# Designing a minibinder for bacterial 6,7-dimethyl-8-ribityllumazine synthase

Target sequence: MQVHEILGEPTGGGRRVGVVVASFNRVITDGLLAGALEALEAAGTEQVTVVRVPGSLEVPLAARRLAQTGYDAVVAIGAVIKGETDHYEHVGSQSIAGIASVSLSSGVPVGNAILTVTEFEHARDRSLPGPANKGLEAAKAVLAMVDALEKIG

Starting binder sequence: GESDREIALKLATEARELMKEYRRTGDKRLKERAKAIIEELRAMKERSGSSDMMEEEDVEFLMRAVEEGSVLHIIFRLEYVIEELRKKQ

Folding the sequences together gives this model.
């Protein structure tokens, strides 16, 4: 038995990447956006389009349109923080299921930077400058997926 | 005279524009001027002790982003701060 390994490289050369960012919890989502843009720039991405939407529930539809328009990858950014009700669980799970559905139905990778957390501090910590930034991680992941899918054929 | 809130708005606006120009040109003198302004905003917040000019968390974030050299983080947080300061005018 021979094992062949495909490893997607997170390179952006020649790639058009869309970024959808929810405005709700803006200080968090702007931090995630900054991290994503830093990663895309470092990867040599030539074209990035940023789409701002009101909240995390609106992210999947914008991501779908970007995927349909011919972007090679999409990064989805949002922050859903637990309130006094169970509402945050539905918003978080439905938003994430929505971007997963976009990815599977379109064949375009959609990177997940929609945070679902119980504490504001947890979201803040993941939106700070540095390698733990979830926007940066999602951007790297989606570029790696583009490359891996090309290698699969 | 001019309130701390009004001064903070002017300083934050200037720092944002300096950082945006630094991002375009690479002129490190612009970055250093923006850092000095952000440090002044921190000093003003420490002197006032109140939230009427800026939230402490925003000041702490900006100081961290300056230390990390994270240009986009600085620009985006300053844009937020400017909008919040304008709402109170």
């Amino acid at each position: 038995m021979q094992v062949h390994e495909i490893l997607g490289e997170p390179t952006g050369g020649g790639r058009r990447v869309g970024v959808v960012v929810a405005s709700f919890n803006r200080v968090i989502t702007d931090g995630l956006l900054a991290g994503a843009l830093e990663a895309l720039e470092a990867a040599g991405t030539e074209q990035v389009t940023v789409v701002r939407v009101p909240g995390s529930l609106e992210v999947p539809l914008a991501a779908r349109r970007l995927a349909q328009t011919g972007y090679d990858a999409v990064v989805a950014i949002g922050a859903v923080i637990k309130g006094e009700t169970d509402h945050y669980e539905h918003v978080g799970s439905q938003s994430i299921a929505g971007i997963a559905s976009v990815s599977l139905s379109s064949g375009v990778p959609v990177g997940n930077a929609i945070l679902t957390v119980t504490e504001f501090e947890h979201a803040r910590d993941r939106s700070l400058p540095g390698p733990a930034n979830k926007g940066l991680e999602a951007a790297k992941a989606v570029l790696a997926m583009v490359d891996a899918l090309e290698k699969i054929g | 005279g001019e309130s701390d809130r009004e001064i903070a708005l002017k300083l934050a606006t200037e720092a944002r524009e300096l950082m945006k120009e630094y991002r375009r040109t690479g002129d490190k003198r612009l970055k250093e001027r923006a850092k000095a302004i952000i440090e002044e905003l921190r000093a003003m917040k420490e002197r006032s002790g109140s939230s009427d000019m800026m939230e402490e968390e925003d000041v702490e974030f900006l100081m961290r982003a300056v230390e990390e050299g994270s240009v986009l983080h600085i620009i985006f947080r300053l844009e937020y701060v400017i909008e919040e300061l304008r709402k109170k005018q």

Every structure and binding outcome here is a computational prediction, not a laboratory measurement.

## Helix 4 and its neighbors

Is binding worse or better with E to Q at position 57 and H to L at position 73? Binder E57 grazes target F120 and R124. Binder H73 lies against target A34, L128 and P129, hydrogen-bonding to E38 and the G31 and S127 backbones.

Far worse, by prediction. The leucine keeps only the A34 and P129 contacts. Its side chain cannot form hydrogen bonds, which probably contributes.

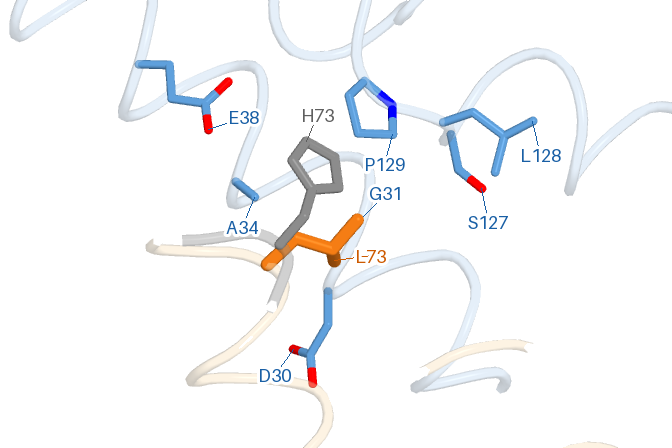
H to L at position 73 near target G31, E38 and S127, with the old side chain gray, the new one orange and target residues blue. Here and below, any dashes link polar atoms that lie close in one sampled model; the discussion ignores those that don't recur across predictions.

Binder L72 touches target A34 and L37, while binder R77, E79 and Y80 lie near target R26 and V27. True or false: recognition suffers with L to S at position 72, R to F at 77, E to H at 79 and Y to W at 80?

True: predicted recognition falls sharply, and no reliable pose emerges to explain why.

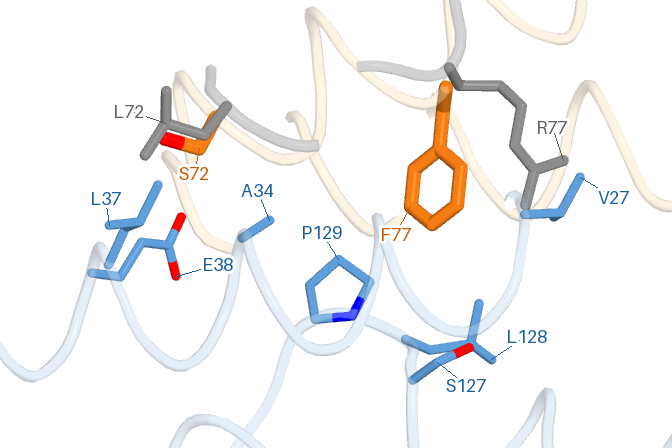
L to S at position 72 and R to F at 77, near target V27, A34 and L37.

What would you expect from D to E at position 58, F to I at 76 and E to D at 83? Binder D58 has no lasting contact, F76 covers target D30, L33, A34 and L37, and binder E83 forms a salt bridge with target R26.

Expect stronger binding; this variant becomes the parent for subsequent mutations. The isoleucine gives up only L37, the salt bridge survives, and position 58 stays uninvolved. Binder F61 shifts toward target V27 and R124, and binder S70 hydrogen-bonds to target E38. A smaller hydrophobic group at 76 may let the helices settle better.

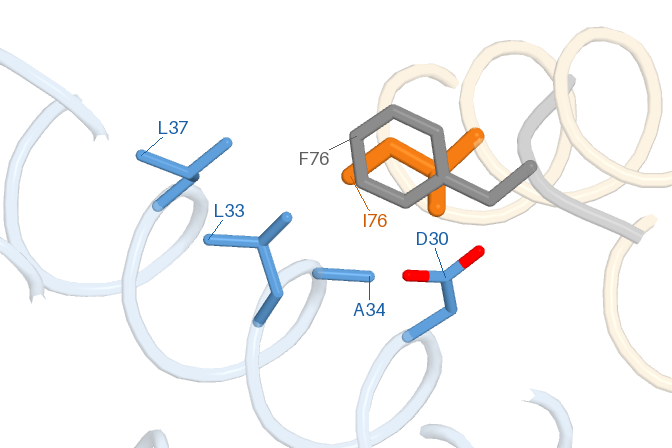
F to I at position 76, near target D30, L33, A34 and L37.

## The salt bridges

How does engagement change with R to N at position 23, E to K at 60, R to A at 77 and E to A at 79? The first two originals pair with target E41 and R124, the third hydrogen-bonds to target V27's backbone, and the fourth brushes target R26.

Modelled engagement weakens greatly, leaving no dependable pose. Placing a positive charge opposite target R124 is one plausible cause.

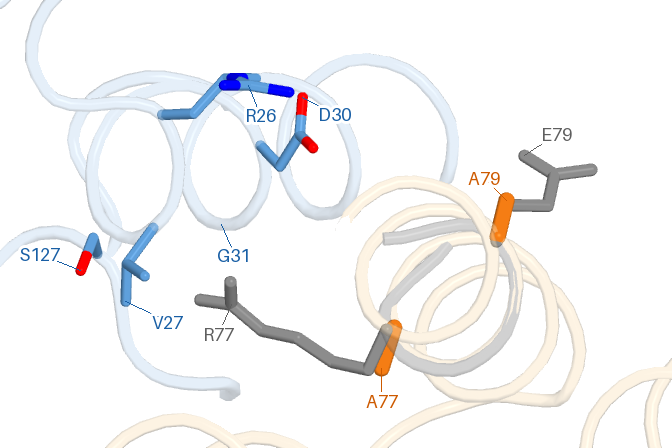
R to A at position 77 and E to A at 79, near target R26 and V27.

Up, down or flat: binding after R to L at position 23, F to K at 61, R to K at 64 and E to F at 79? In the parent, position 23 pairs with target E41, 61 touches V27, R124 and L128, 64 touches L128, and 79 grazes R26.

Down, in the prediction. The binder adopts another pose, its leucine on target P129 and its phenylalanine on L37, E38 and E41. Neither lysine holds a contact, suggesting that helix 3 loses an anchor.

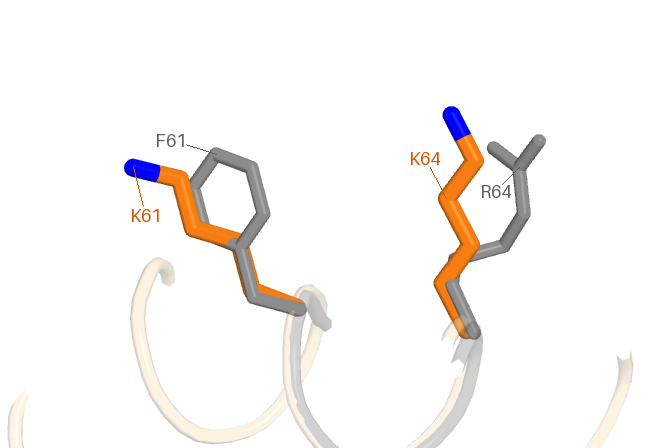
F to K at position 61 and R to K at 64, with the parent overlaid on the variant's pose.

Is binding worse or better with E to D at position 60 and R to K at 77? The old side chains bond to target R124 and the V27 backbone, respectively.

Far worse, as computed. The lysine keeps the backbone bond, but the aspartate loses the salt bridge, probably because it is one carbon shorter.

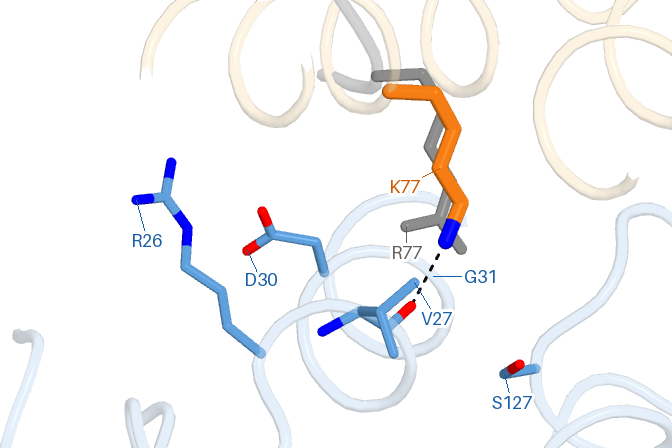
R to K at position 77, near target V27 and D30.

## Packing across helices 3 and 4

Binder E60 pairs with target R124. Position 61 touches target V27, R124 and L128, 72 touches L37 and E38, and 73 touches G31, A34 and P129. True or false: recognition suffers with E to T at position 60, F to E at 61, L to I at 72 and H to L at 73?

True: predicted recognition is far poorer, with no trustworthy pose. Losing both a salt bridge and aromatic packing could contribute.

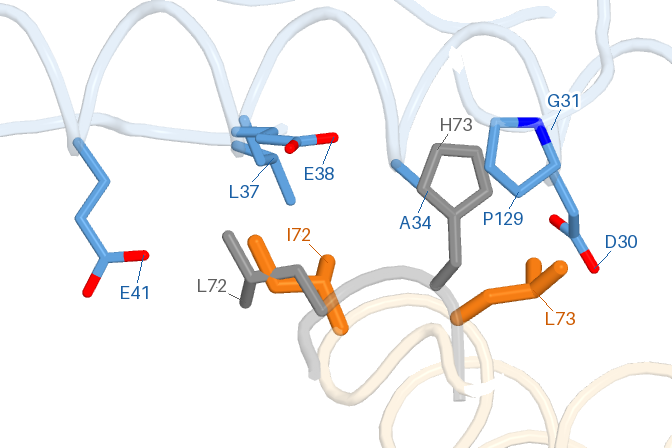
H to L at position 73 and L to I at 72, near target A34, L37 and P129.

What would you expect from F to Y at position 61, A to I at 65, S to Y at 70 and Y to R at 80? Binder F61 sits among target V27, R124 and L128. Positions 65 and 70 adjoin target P129, 70 also hydrogen-bonds to E38, and 80 rests on R26 and V27.

Expect much weaker binding. The new residues at 61, 65 and 70 all meet target P129, while the arginine keeps position 80's contacts. Crowding around the proline, or losing the serine's hydrogen bond, may be responsible.

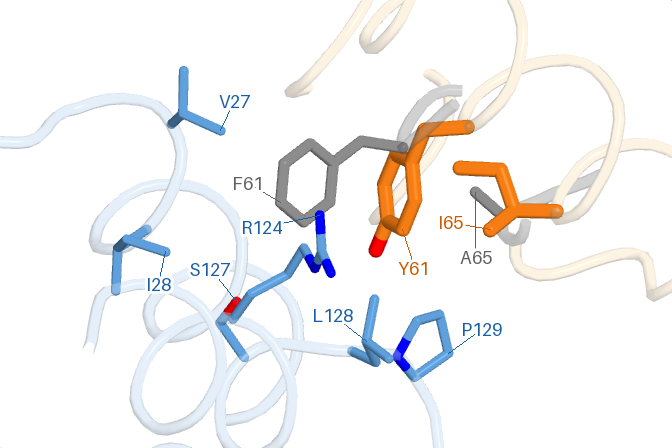
F to Y at position 61 and A to I at 65, near target V27, L128 and P129.

How does engagement change with I to A at position 76 and R to Q at 77? The isoleucine covers target D30, L33 and A34, and the arginine bonds to V27's backbone.

Predicted engagement weakens greatly. Both replacements merely skim the target, suggesting they are too small to fill this surface.

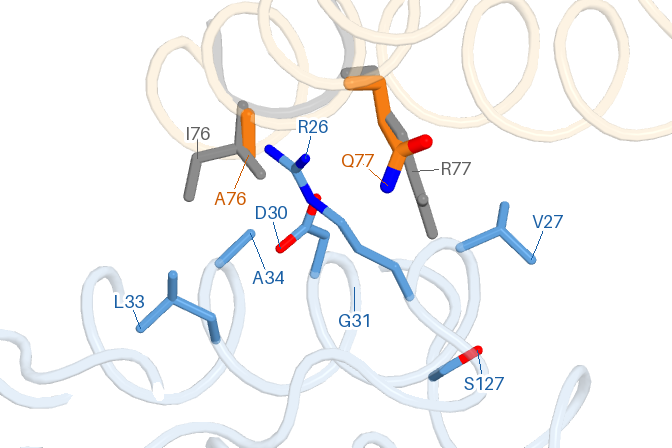
I to A at position 76 and R to Q at 77, near target V27, D30 and A34.

Up, down or flat: binding after E to D at position 57, H to R at 73, Y to S at 80 and D to L at 83? The originals respectively contact target F120; G31, A34 and P129; R26 and V27; and R26.

Far down, by computation, with no credible pose. Arginine may be too long for the histidine's site, though no mutation is isolated.

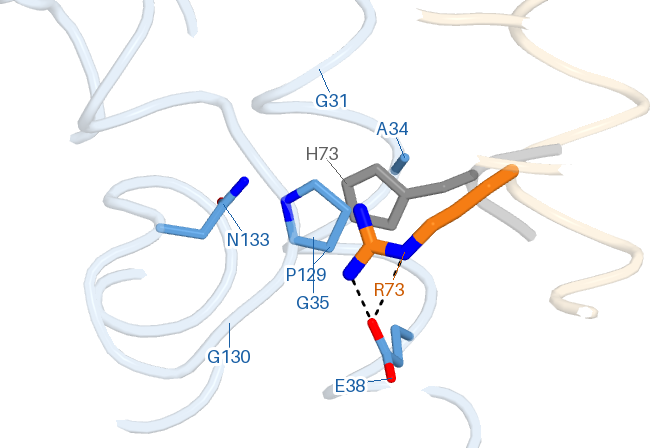
H to R at position 73, near target G31, A34 and P129.

Is binding worse or better with R to W at position 64, A to Y at 65 and E to Q at 68? Binder R64 leans on target L128, and the other two adjoin P129.

Far worse, in the model. The tryptophan touches target R124 and L128, and the others touch P129. Binder F61 loses target L128, and binder D83 loses its salt bridge, so the bulky rings may disturb the fit.

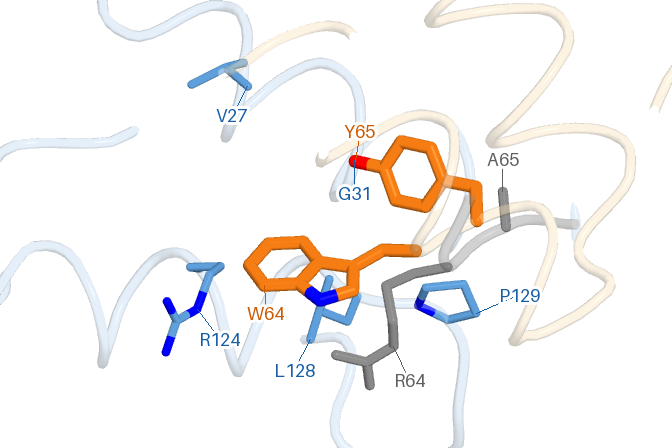
R to W at position 64 and A to Y at 65, near target R124, L128 and P129.

True or false: recognition suffers with R to K at position 23, I to Y at 76, R to G at 77 and D to E at 83? Positions 23 and 83 pair with target E41 and R26, 76 covers D30, L33 and A34, and 77 bonds to V27.

True: computed recognition drops steeply. The lysine keeps its bridge and the tyrosine covers target L33, A34 and L37, but the glycine loses contact and the glutamate only grazes R26. Emptying position 77 probably contributes.

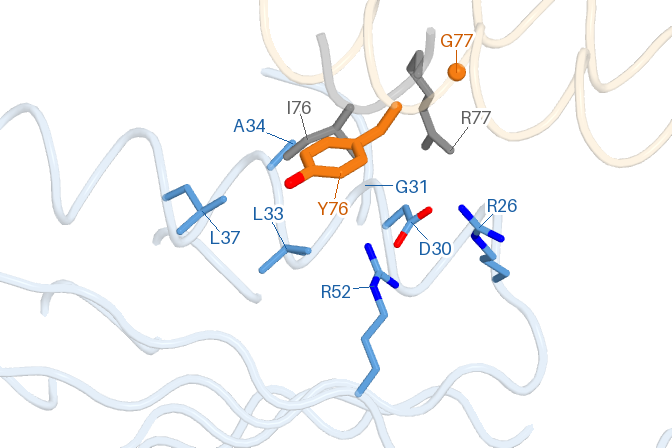
I to Y at position 76 and R to G at 77, near target D30, L33 and L37.

## The target helix and the interface rim

What would you expect from R to Y at position 77 and E to Q at 79? The arginine bonds to target V27's backbone, and the glutamate brushes R26.

Expect stronger binding; both mutations enter the parent. The tyrosine lies on target V27 and G31, while the glutamine stays marginal. Binder H73 regains hydrogen bonds to the target's G31 and S127 backbones, and binder F61 reaches target I28. A flat ring plausibly suits the open surface over glycine.

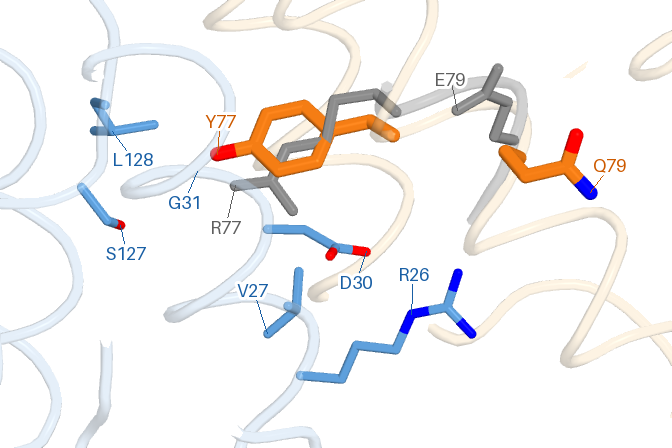
R to Y at position 77 and E to Q at 79, near target R26, V27 and G31.

How does engagement change with D to P at position 52, E to L at 57 and Y to G at 80? Position 52 has no stable contact, 57 grazes target F120, and 80 rests on target R26 and V27.

Predicted engagement is about unchanged, so the parent stays. The leucine settles against F120 and binder Y77 reaches target D30, perhaps offsetting the glycine's faint contact with R26 and D30.

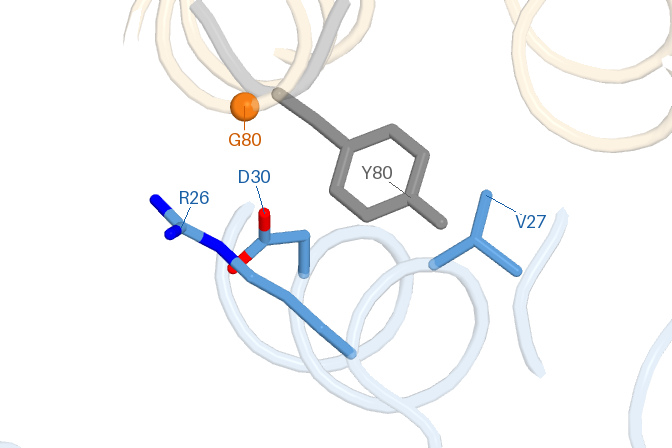
Y to G at position 80, near target R26, V27 and D30.

Up, down or flat: binding after L to E at position 72, H to F at 73 and I to D at 76? The leucine and isoleucine cover the target helix between D30 and E38, and the histidine makes its two backbone bonds.

Far down, by prediction, and the pose is uncertain. The new acids may repel target D30 and E38, and phenylalanine cannot replace those hydrogen bonds.

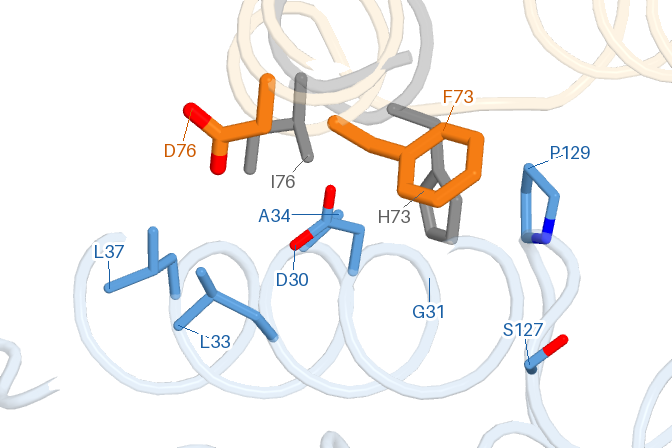
H to F at position 73 and I to D at 76, overlaid on the parent's pose near target D30, G31 and S127.

Is binding worse or better with R to K at position 23, E to L at 57, E to K at 68 and Y to G at 80? The originals respectively pair with target E41, graze F120, touch P129, and cover R26 and V27.

Better, as modelled, and all four are kept. The lysines preserve the E41 and P129 contacts, the leucine lies against F120, and the glycine skims R26 and D30. Because the same mutations at 57 and 80 appear in a neutral variant, the lysines may supply the gain, though their contacts do not explain it.

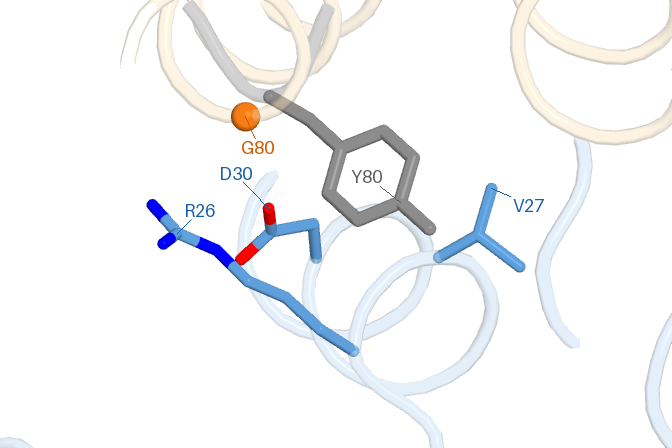
Y to G at position 80, beside target R26, V27 and D30.

## The whole interface

This last variant is the best overall, predicted to bind far better than the start: GESDREIALKLATEARELMKEYKRTGDKRLKERAKAIIEELRAMKERSGSSDMMEELEVEFLMRAVEKGSVLHIIIYLQGVIDELRKKQ

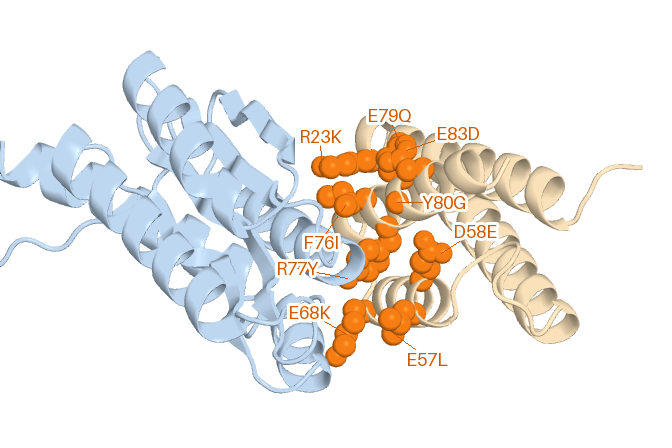
The final complex, with the target pale blue, the binder pale orange and side chains that differ from the start as orange spheres.

The predictions favor a binder whose helix 4 offers hydrophobic L72 and I76, hydrogen-bonding H73 and aromatic Y77 to the target helix. On helix 3, they favor F61 nestled among target V27, I28, F120, R124 and L128. Salt bridges surround this core: a positive residue at 23 for target E41, a full-length glutamate at 60 for R124, and an aspartate at 83 for R26. Position 80 can do without a side chain.

Since mutations come in groups, individual preferences remain inferences. Even so, the predictions argue against replacing binder H73 or F61, shortening E60, putting tiny residues at 76 or 77, placing acids at 72 and 76, and crowding target L128 and P129 with bulky rings.